# Side chain by side chain: a minibinder for a TraR/DksA regulator

The target is a TraR/DksA family transcriptional regulator from *Streptomyces*: MTVLGHQPPGPDEATGPPAPPPASALEVLRPRLRTAGQQFAIGPGWRRLVLDCHHRISAEFPAYELLAVKQKYGRLSFQAFPRPWRPGERSWTSEEHARLHDLLDATTARSESLCERCAAPARLRRTRRLWLTLCDACEATVEESGELG

The starting design is an 85-residue minibinder: SILKEDIKEALKSPDNVGYVVVKTEDYSDAKNDDERNYLIEQDIIKILKEEFGVEYIIAILQDGTLYMPIVDKDGKNWLLIFKLV

Co-folded model of the target and the binder:
């Protein structure tokens, strides 16, 4: 029942995916970062996927430690630990490890079919130095460098 | 293999931080940087799992260094650091 986002007026604007969240929306993740100065190296089309992942992990692992959010091999890599991690200490339980892995895998799996630039249905492209997941329209317009803005 | 033996030696470190050098020239048949880094990562994961019974959580590549936090078979945290040269 709820219609989200202010698409341009008119029925034609309701047919595409909602506009991506702004890059500034990802700043809610920054307190989690082990290294606070890192950039979130993903295109706009995956920002909602990242926000959703953050909220799901936070609900189950309120002290989770974030290492990075980036594109890796054309897939979203959300790199996190259930708690701050230190070498030489005992780890989290096998159950905690498996649960976090399931949440991260689900997010990565979703990224394999969403255009990193615009979130439209997409597939892996190996046409550049870096592998990227792009829809047909974005594949046709993204330059050889692979930069997505 | 040399990589397996280097990992074995790194896993003897008393502070649970092990360093391994990986020569990227050993992967010169890779078509591009992503393929090369992927193949390196997969080789390391295979060795950790098959030879040392270790499951990893994350492989983190940053500035030519691959960081792999792992949990050994006794439940202890290790950090393995692979310098790609």
């Amino acid at each position: 029942m709820t219609v989200l986002g202010h698409q341009p007026p008119g029925p034609d604007e309701a047919t595409g995916p909602p506009a991506p969240p702004p890059a500034s929306a990802l700043e809610v993740l920054r307190p989690r970062l082990r290294t606070a100065g890192q950039q979130f190296a993903i295109g706009p089309g995956w920002r909602r996927l990242v926000l959703d992942c953050h909220h799901r992990i936070s609900a189950e692992f309120p002290a989770y430690e974030l290492l990075a959010v980036k594109q890796k091999y054309g897939r979203l890599s959300f790199q996190a630990f259930p708690r701050p991690w230190r070498p030489g200490e005992r780890s989290w339980t096998s159950e905690e490890h498996a649960r976090l892995h399931d949440l991260l895998d689900a997010t990565t799996a979703r990224s394999e079919s969403l255009c990193e630039r615009c979130a439209a249905p997409a597939r892996l492209r190996r046409t550049r130095r870096l592998w990227l997941t792009l829809c047909d329209a974005c594949e046709a317009t993204v330059e050889e460098s692979g930069e997505l803005g | 293999s040399i990589l397996k033996e280097d990992i074995k030696e790194a896993l003897k470190s008393p502070d649970n931080v092990g360093y391994v050098v990986v020569k990227t020239e050993d992967y010169s048949d890779a078509k591009n940087d992503d393929e090369r880094n992927y193949l390196i990562e997969q080789d390391i994961i295979k060795i950790l799992k098959e030879e040392f019974g270790v499951e990893y959580i994350i492989a983190i590549l940053q500035d030519g260094t691959l960081y792999m936090p792992i949990v050994d078979k006794d439940g202890k945290n290790w950090l393995l650091i692979f310098k790609l040269v």

At the middle of the site are target strands carrying Leu67, Lys70, Lys72, Gln79 and Phe81, which face the binder's second strand. The binder's second helix meets target Tyr73 and the loop from Arg126 to Trp131, while its fourth strand runs along another target loop, from Trp85 to Ser91.

Every structure here is generated by a model, and every effect on binding is predicted from those structures, not measured. Each design is built from the current lead, the best variant so far, and compared with it.

## 1. Glu41 to Phe

Q: What happens when Glu41, in the binder's second helix, becomes Phe?

A: The design is predicted to bind worse. Glu41 forms a salt bridge with target Lys72 and a hydrogen bond with target Tyr73, and a phenyl ring can supply neither. That is a likely cause, although the variant has no reliable modelled pose to confirm it. Glu41 stays.

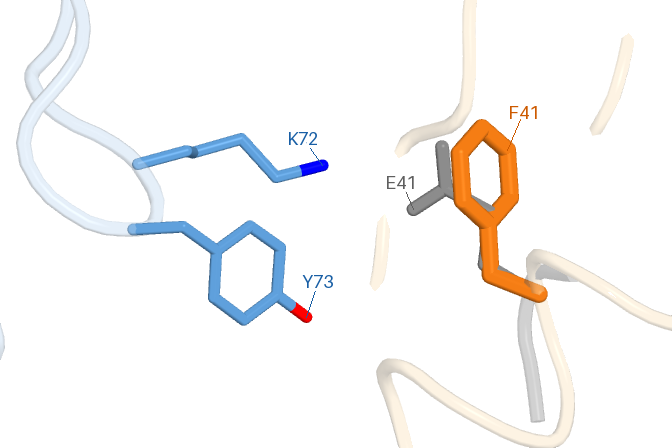
Glu41 to Phe beside target Lys72 and Tyr73, with the old side chain in gray, the new one in orange and target residues in blue. Each close-up shows one of several predicted models, with close polar atoms joined by dashes; the discussion ignores those that don't recur across predictions.

## 2. Asn77 to Trp

Q: How does changing Asn77 to Trp in the binder's fourth strand play out?

A: It gives a poorer predicted binder. Asn77 hydrogen-bonds with target Trp85 and Ser91 and with the backbone of the loop between them. Trp is much bulkier and lacks the amide's pairing of donor and acceptor, so it probably cannot fit this network. The variant cannot be placed on the target with confidence, and Asn77 is kept.

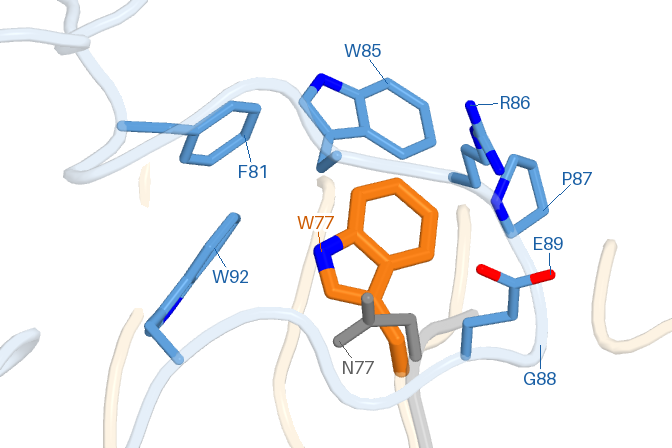
Asn77 to Trp, with target Phe81, Trp92 and the loop from Trp85 to Glu89.

## 3. Tyr38 to Glu

Q: What does Tyr38 to Glu do in the binder's second helix?

A: This design is predicted to bind worse, so Tyr38 remains. Tyr38 rests against target Tyr73 and hydrogen-bonds to it through its own backbone. A charged carboxylate is plausibly a poor substitute for that aromatic surface, but the new complex is too uncertain to show what Glu does.

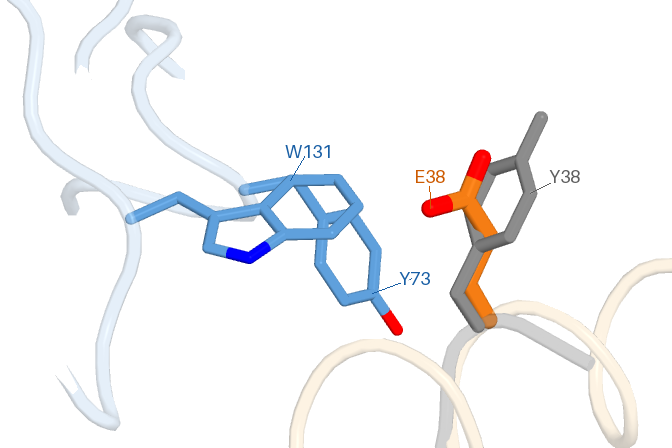
Tyr38 to Glu near target Tyr73 and Trp131.

## 4. Asp74 to Asn

Q: What is the effect of Asp74 to Asn, in a binder loop?

A: Predicted binding is about the same. Asp74 only grazes target Arg90, and Asn makes no consistent contact, which suggests this charge contributes little. Elsewhere, binder Asp34 stops packing against target Leu130 without evident cost. The substitution is not carried forward.

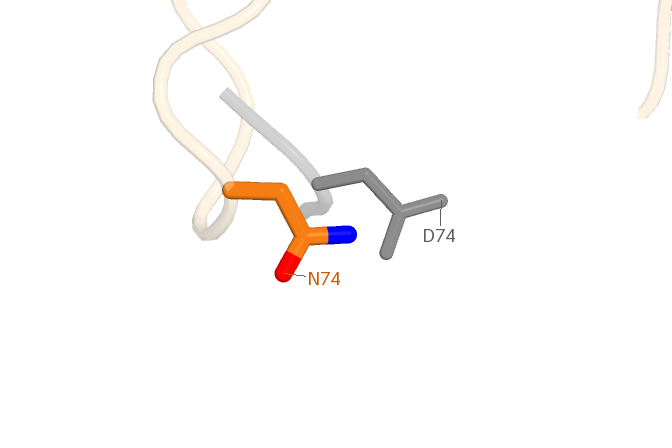
Asp74 to Asn, with no target residue near enough to be drawn.

## 5. Asn16 to Ser

Q: In another binder loop, what comes of Asn16 to Ser?

A: The design is predicted to bind about as well as the current lead. Asn16 lies against target Gly88, while the smaller Ser just brushes Pro87 and Gly88. Binder Ile60 gains packing with target Gln79, and binder Asn77 loses packing with target Ser91. Position 16 appears to tolerate the shorter side chain, and the starting design remains the current lead.

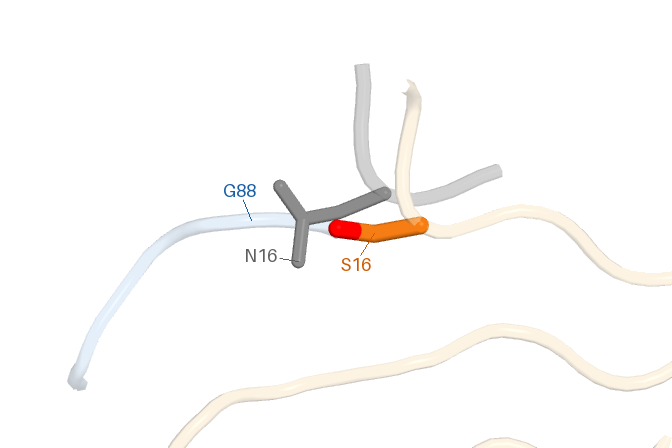
Asn16 to Ser next to target Gly88.

## 6. Ile60 to Asn

Q: How does the design fare with Ile60 to Asn in the binder's second strand?

A: It is a far better predicted binder. Ile60 makes a hydrophobic contact with target Leu67. Asn instead hydrogen-bonds to target Lys70 and packs against Gln79. The likely lesson is that an amide suits these polar neighbours better than a hydrocarbon does, even with a leucine close by. This design becomes the current lead.

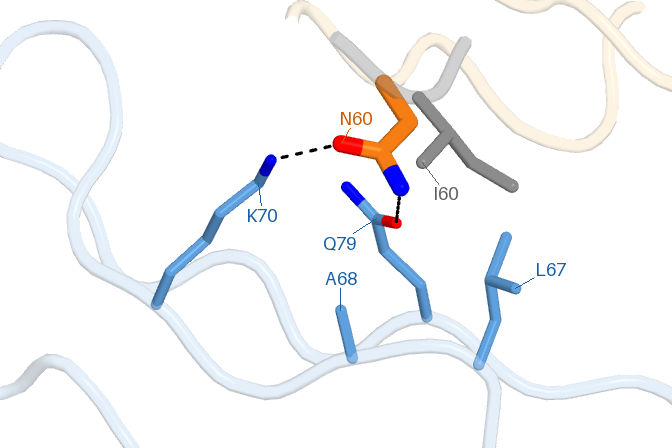
Ile60 to Asn among target Leu67, Ala68, Lys70 and Gln79.

## 7. Asp33 to Asn and Asn60 to Ser

Q: What if Asp33 to Asn, in the binder's second helix, is paired with Asn60 to Ser?

A: Together they make a poorer predicted binder. Asp33 has a salt bridge with target Arg129, which the neutral Asn hardly contacts. Ser60 keeps the hydrogen bond to target Lys70 but gives up the packing against Gln79. New contacts from binder Glu55 and Tyr56 do not make up the difference. Either substitution could be responsible, and neither is kept.

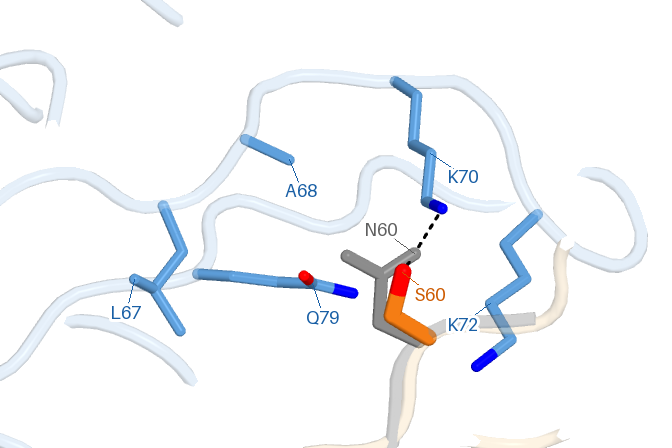
Asn60 to Ser, with target Leu67, Ala68, Lys70, Lys72 and Gln79.

## 8. Glu41 to Arg and Gln62 to Arg

Q: What follows from Glu41 to Arg in the binder's second helix plus Gln62 to Arg in its second strand?

A: The design is predicted to bind far worse. Arg41 puts a positive charge where Glu pairs with target Lys72, and Arg62 adds another where Gln lightly touches target Lys70. Repulsion from the lysines is a reasonable inference, but there is no trustworthy pose, and the two effects cannot be separated. Both substitutions are dropped.

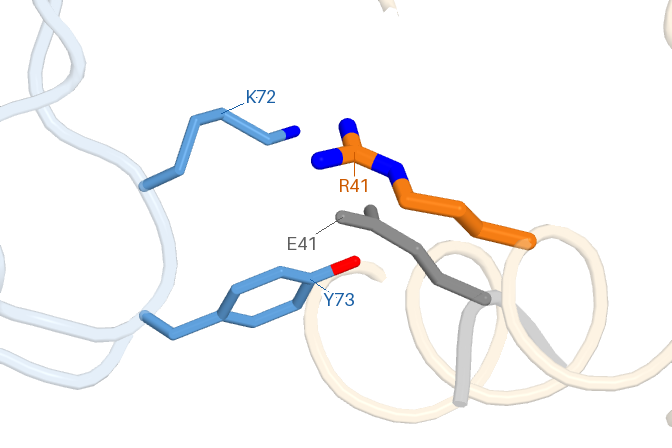
Glu41 to Arg beside target Lys72 and Tyr73.

## 9. Ile57 to Asn

Q: How does Ile57 to Asn, in the binder's second strand, compare with the current lead?

A: It is a poorer predicted binder. In the current lead, Ile57 sits against target Phe81, whereas Asn lies against target His101. Binder Leu61 also loses its backbone hydrogen bond to target Lys70, and binder Val17 leaves target Pro87. These wider losses suggest that the hydrophobic side chain helps seat the binder. Ile57 stays.

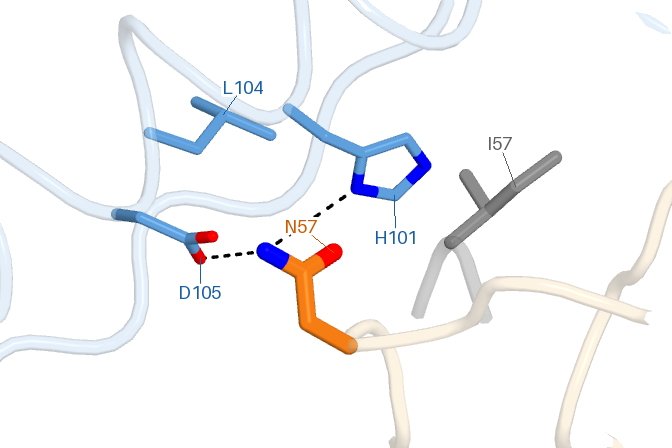
Ile57 to Asn near target His101, Leu104 and Asp105, with the old binder laid onto the new pose.

## 10. Glu55 to Asp

Q: What does Glu55 to Asp do on that same binder strand?

A: Predicted binding is essentially unchanged. Glu55 packs against target His97 and hydrogen-bonds to it, while the shorter Asp scarcely reaches it. That bond apparently adds little, perhaps because water can satisfy the same groups. The current lead keeps Glu55.

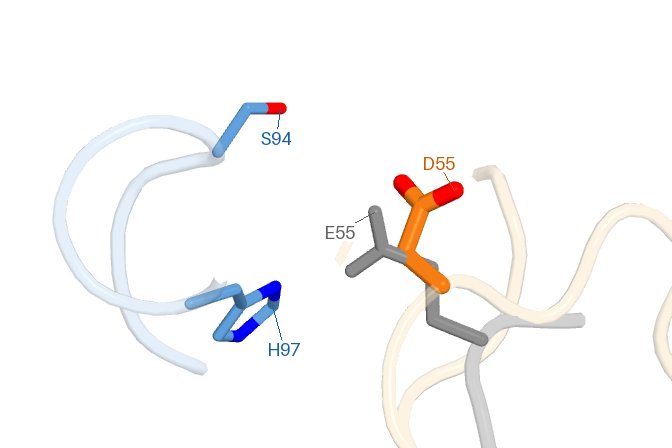
Glu55 to Asp, with target Ser94 and His97.

## 11. Asn32 to Arg

Q: What about Asn32 to Arg, in the loop just before the binder's second helix?

A: This design is predicted to bind better. Asn32 only skims target Arg128, Arg129 and Trp131, but Arg forms a hydrogen bond with the backbone of target Arg126. Its length probably lets it reach a backbone oxygen despite the positive side chains on this loop. Arg32 joins Asn60 in the current lead.

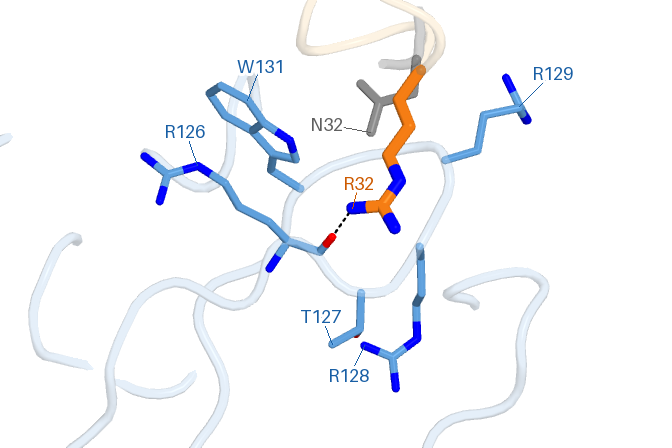
Asn32 to Arg alongside target Arg126, Thr127, Arg128, Arg129 and Trp131.

## 12. Ile58 to Asn

Q: Back in the binder's second strand, what is the result of Ile58 to Asn?

A: The variant is predicted to bind worse. Ile58 nestles against target Leu67, Gln79 and Phe81, while Asn makes only glancing contact with Gln79, Ala80 and His101. Farther away, hydrogen bonds from binder Gly75 to target Ser91 and from binder Asn77 to target Trp85 disappear. An amide seems a poor fit for this largely nonpolar patch, and Ile58 is retained.

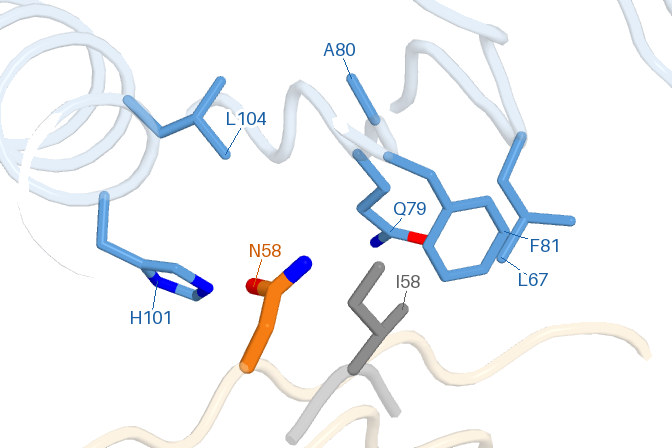
Ile58 to Asn, with target residues including Leu67, Gln79, Phe81 and His101.

## 13. Asp33 to Glu and Lys76 to Ile

Q: How do Asp33 to Glu in the binder's second helix and Lys76 to Ile in its fourth strand work out together?

A: The result is a better predicted binder. Glu33 preserves the salt bridge and packing with target Arg129 and adds a hydrogen bond between their backbones. Ile76 still lies against target Gly88 and now packs against Arg90 too. Each may improve the fit to its loop, so neither can take sole credit. Both enter the current lead.

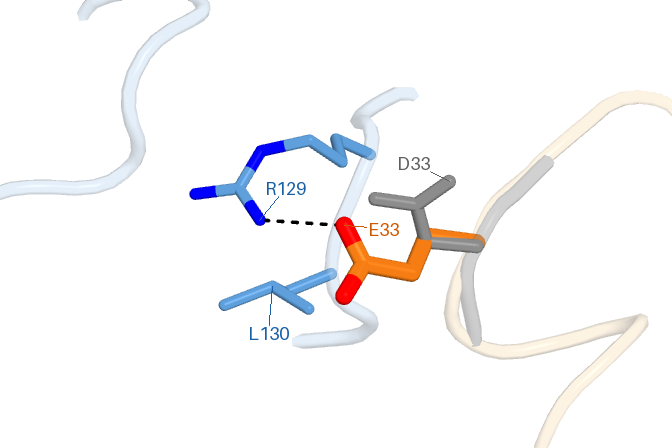
Asp33 to Glu next to target Arg129 and Leu130.

## 14. Ile58 to Thr and Asn60 to Thr

Q: What happens with both Ile58 to Thr and Asn60 to Thr in the binder's second strand?

A: The design is a comparable predicted binder. Thr58 holds the contact with target Phe81 but loses Gln79. Thr60 swaps Asn's roles, packing against target Lys70 and hydrogen-bonding to Gln79. Binder Tyr56 and Pro69 also gain packing, with target His101 and Leu67 respectively. With both a methyl and a hydroxyl, Thr may serve at either position, though a gain could be masking a loss. The current lead stands.

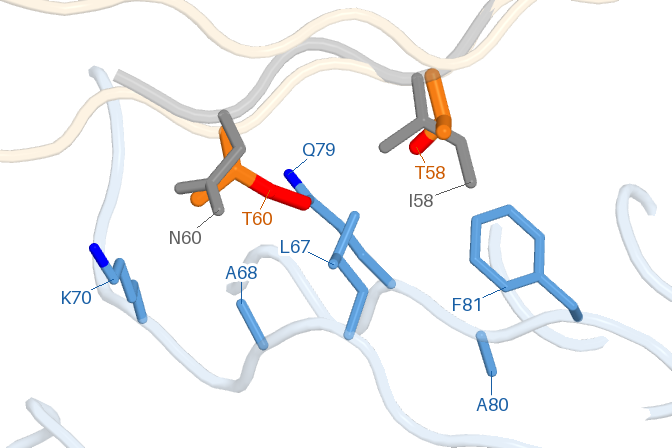
Ile58 to Thr and Asn60 to Thr, with target residues including Leu67, Lys70, Gln79 and Phe81.

## 15. Asp34 to Lys and Glu41 to Asp

Q: Within the binder's second helix, what do Asp34 to Lys and Glu41 to Asp do?

A: They yield a far poorer predicted binder. Asp34 packs against target Tyr73, Leu130 and Trp131 and has hydrogen bonds to the backbone of Arg129 and Trp131. Lys retains only the Leu130 contact. Asp41 is still negative but appears too short to keep Glu's bonds to target Lys72 and Tyr73. Binder Arg32 also loses its hold on target Arg126 and Thr127. Each substitution's share of the loss is unknown, and neither is kept.

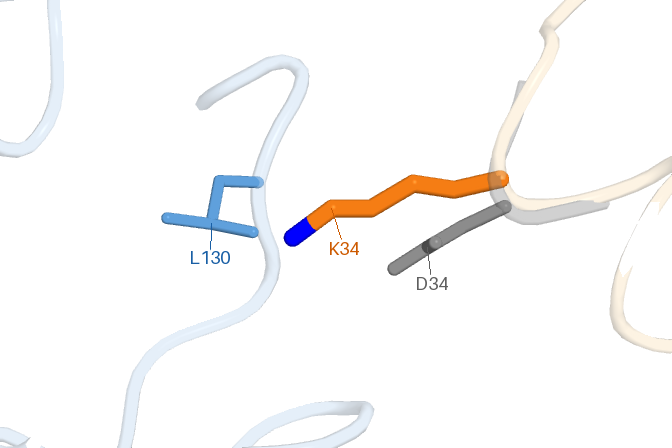
Asp34 to Lys by target Leu130, with the old binder laid onto the new pose.

## 16. Asn60 to Val and Ile76 to Lys

Q: What comes of Asn60 to Val in the binder's second strand, combined with Ile76 to Lys in its fourth?

A: This design is predicted to bind far worse. Like the original Ile, Val60 contacts target Leu67 instead of Lys70 and Gln79. Lys76 keeps target Gly88 but loses Arg90. Binder Leu79 also parts from target Trp85, and new packing by binder Tyr56 and Pro69 does not compensate. The outcome fits the polar preference at position 60 suggested by design 6, though Lys76 may contribute. Both substitutions are set aside.

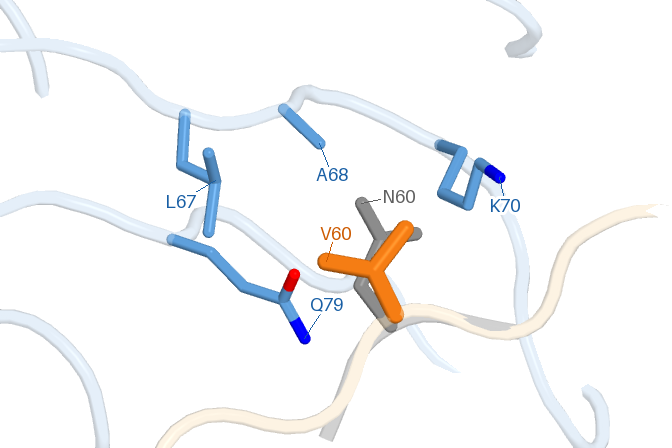
Asn60 to Val among target Leu67, Ala68, Lys70 and Gln79.

## What this target wants

The best overall is design 13, a far better predicted binder than the start, with a confidently modelled interface. It carries Asn32 to Arg, Asp33 to Glu, Ile60 to Asn and Lys76 to Ile.

Its sequence is: SILKEDIKEALKSPDNVGYVVVKTEDYSDAKREDERNYLIEQDIIKILKEEFGVEYIIANLQDGTLYMPIVDKDGINWLLIFKLV

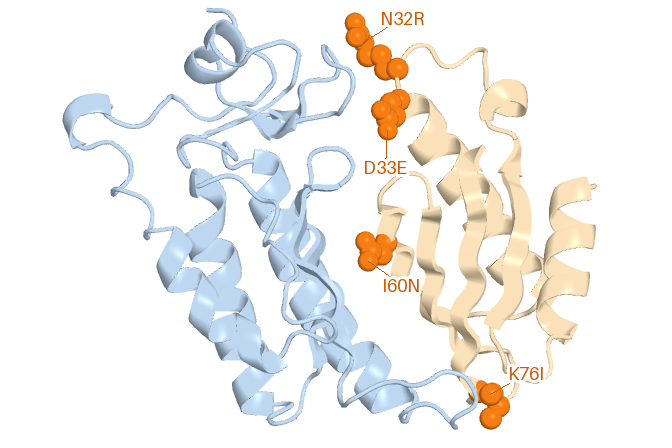
The final complex, with the target in pale blue, the binder in pale orange and side chains that differ from the start as orange spheres.

Along the binder's second strand, the predictions favor a polar residue at position 60 that engages both target Lys70 and Gln79. Asn has the clearest support. Nearby positions 57 and 58 prefer Ile to Asn, while Thr at both 58 and 60 is tolerated.

In and beside the second helix, they favor Glu41 for target Lys72 and Tyr73, an aromatic Tyr38 against target Tyr73, and a long Arg32 that reaches the target's loop backbone. Acidic residues at 33 and 34 also look useful, though that evidence comes from paired substitutions. In the fourth strand, they favor the compact amide of Asn77, with Ile76 supported only in combination.

The predictions argue against Ile or Val at 60, Asn at 57 or 58, Glu at 38 and bulky Trp at 77. They also disfavor every design here that replaces Glu41, including those that swap an acid on that helix for a positive side chain.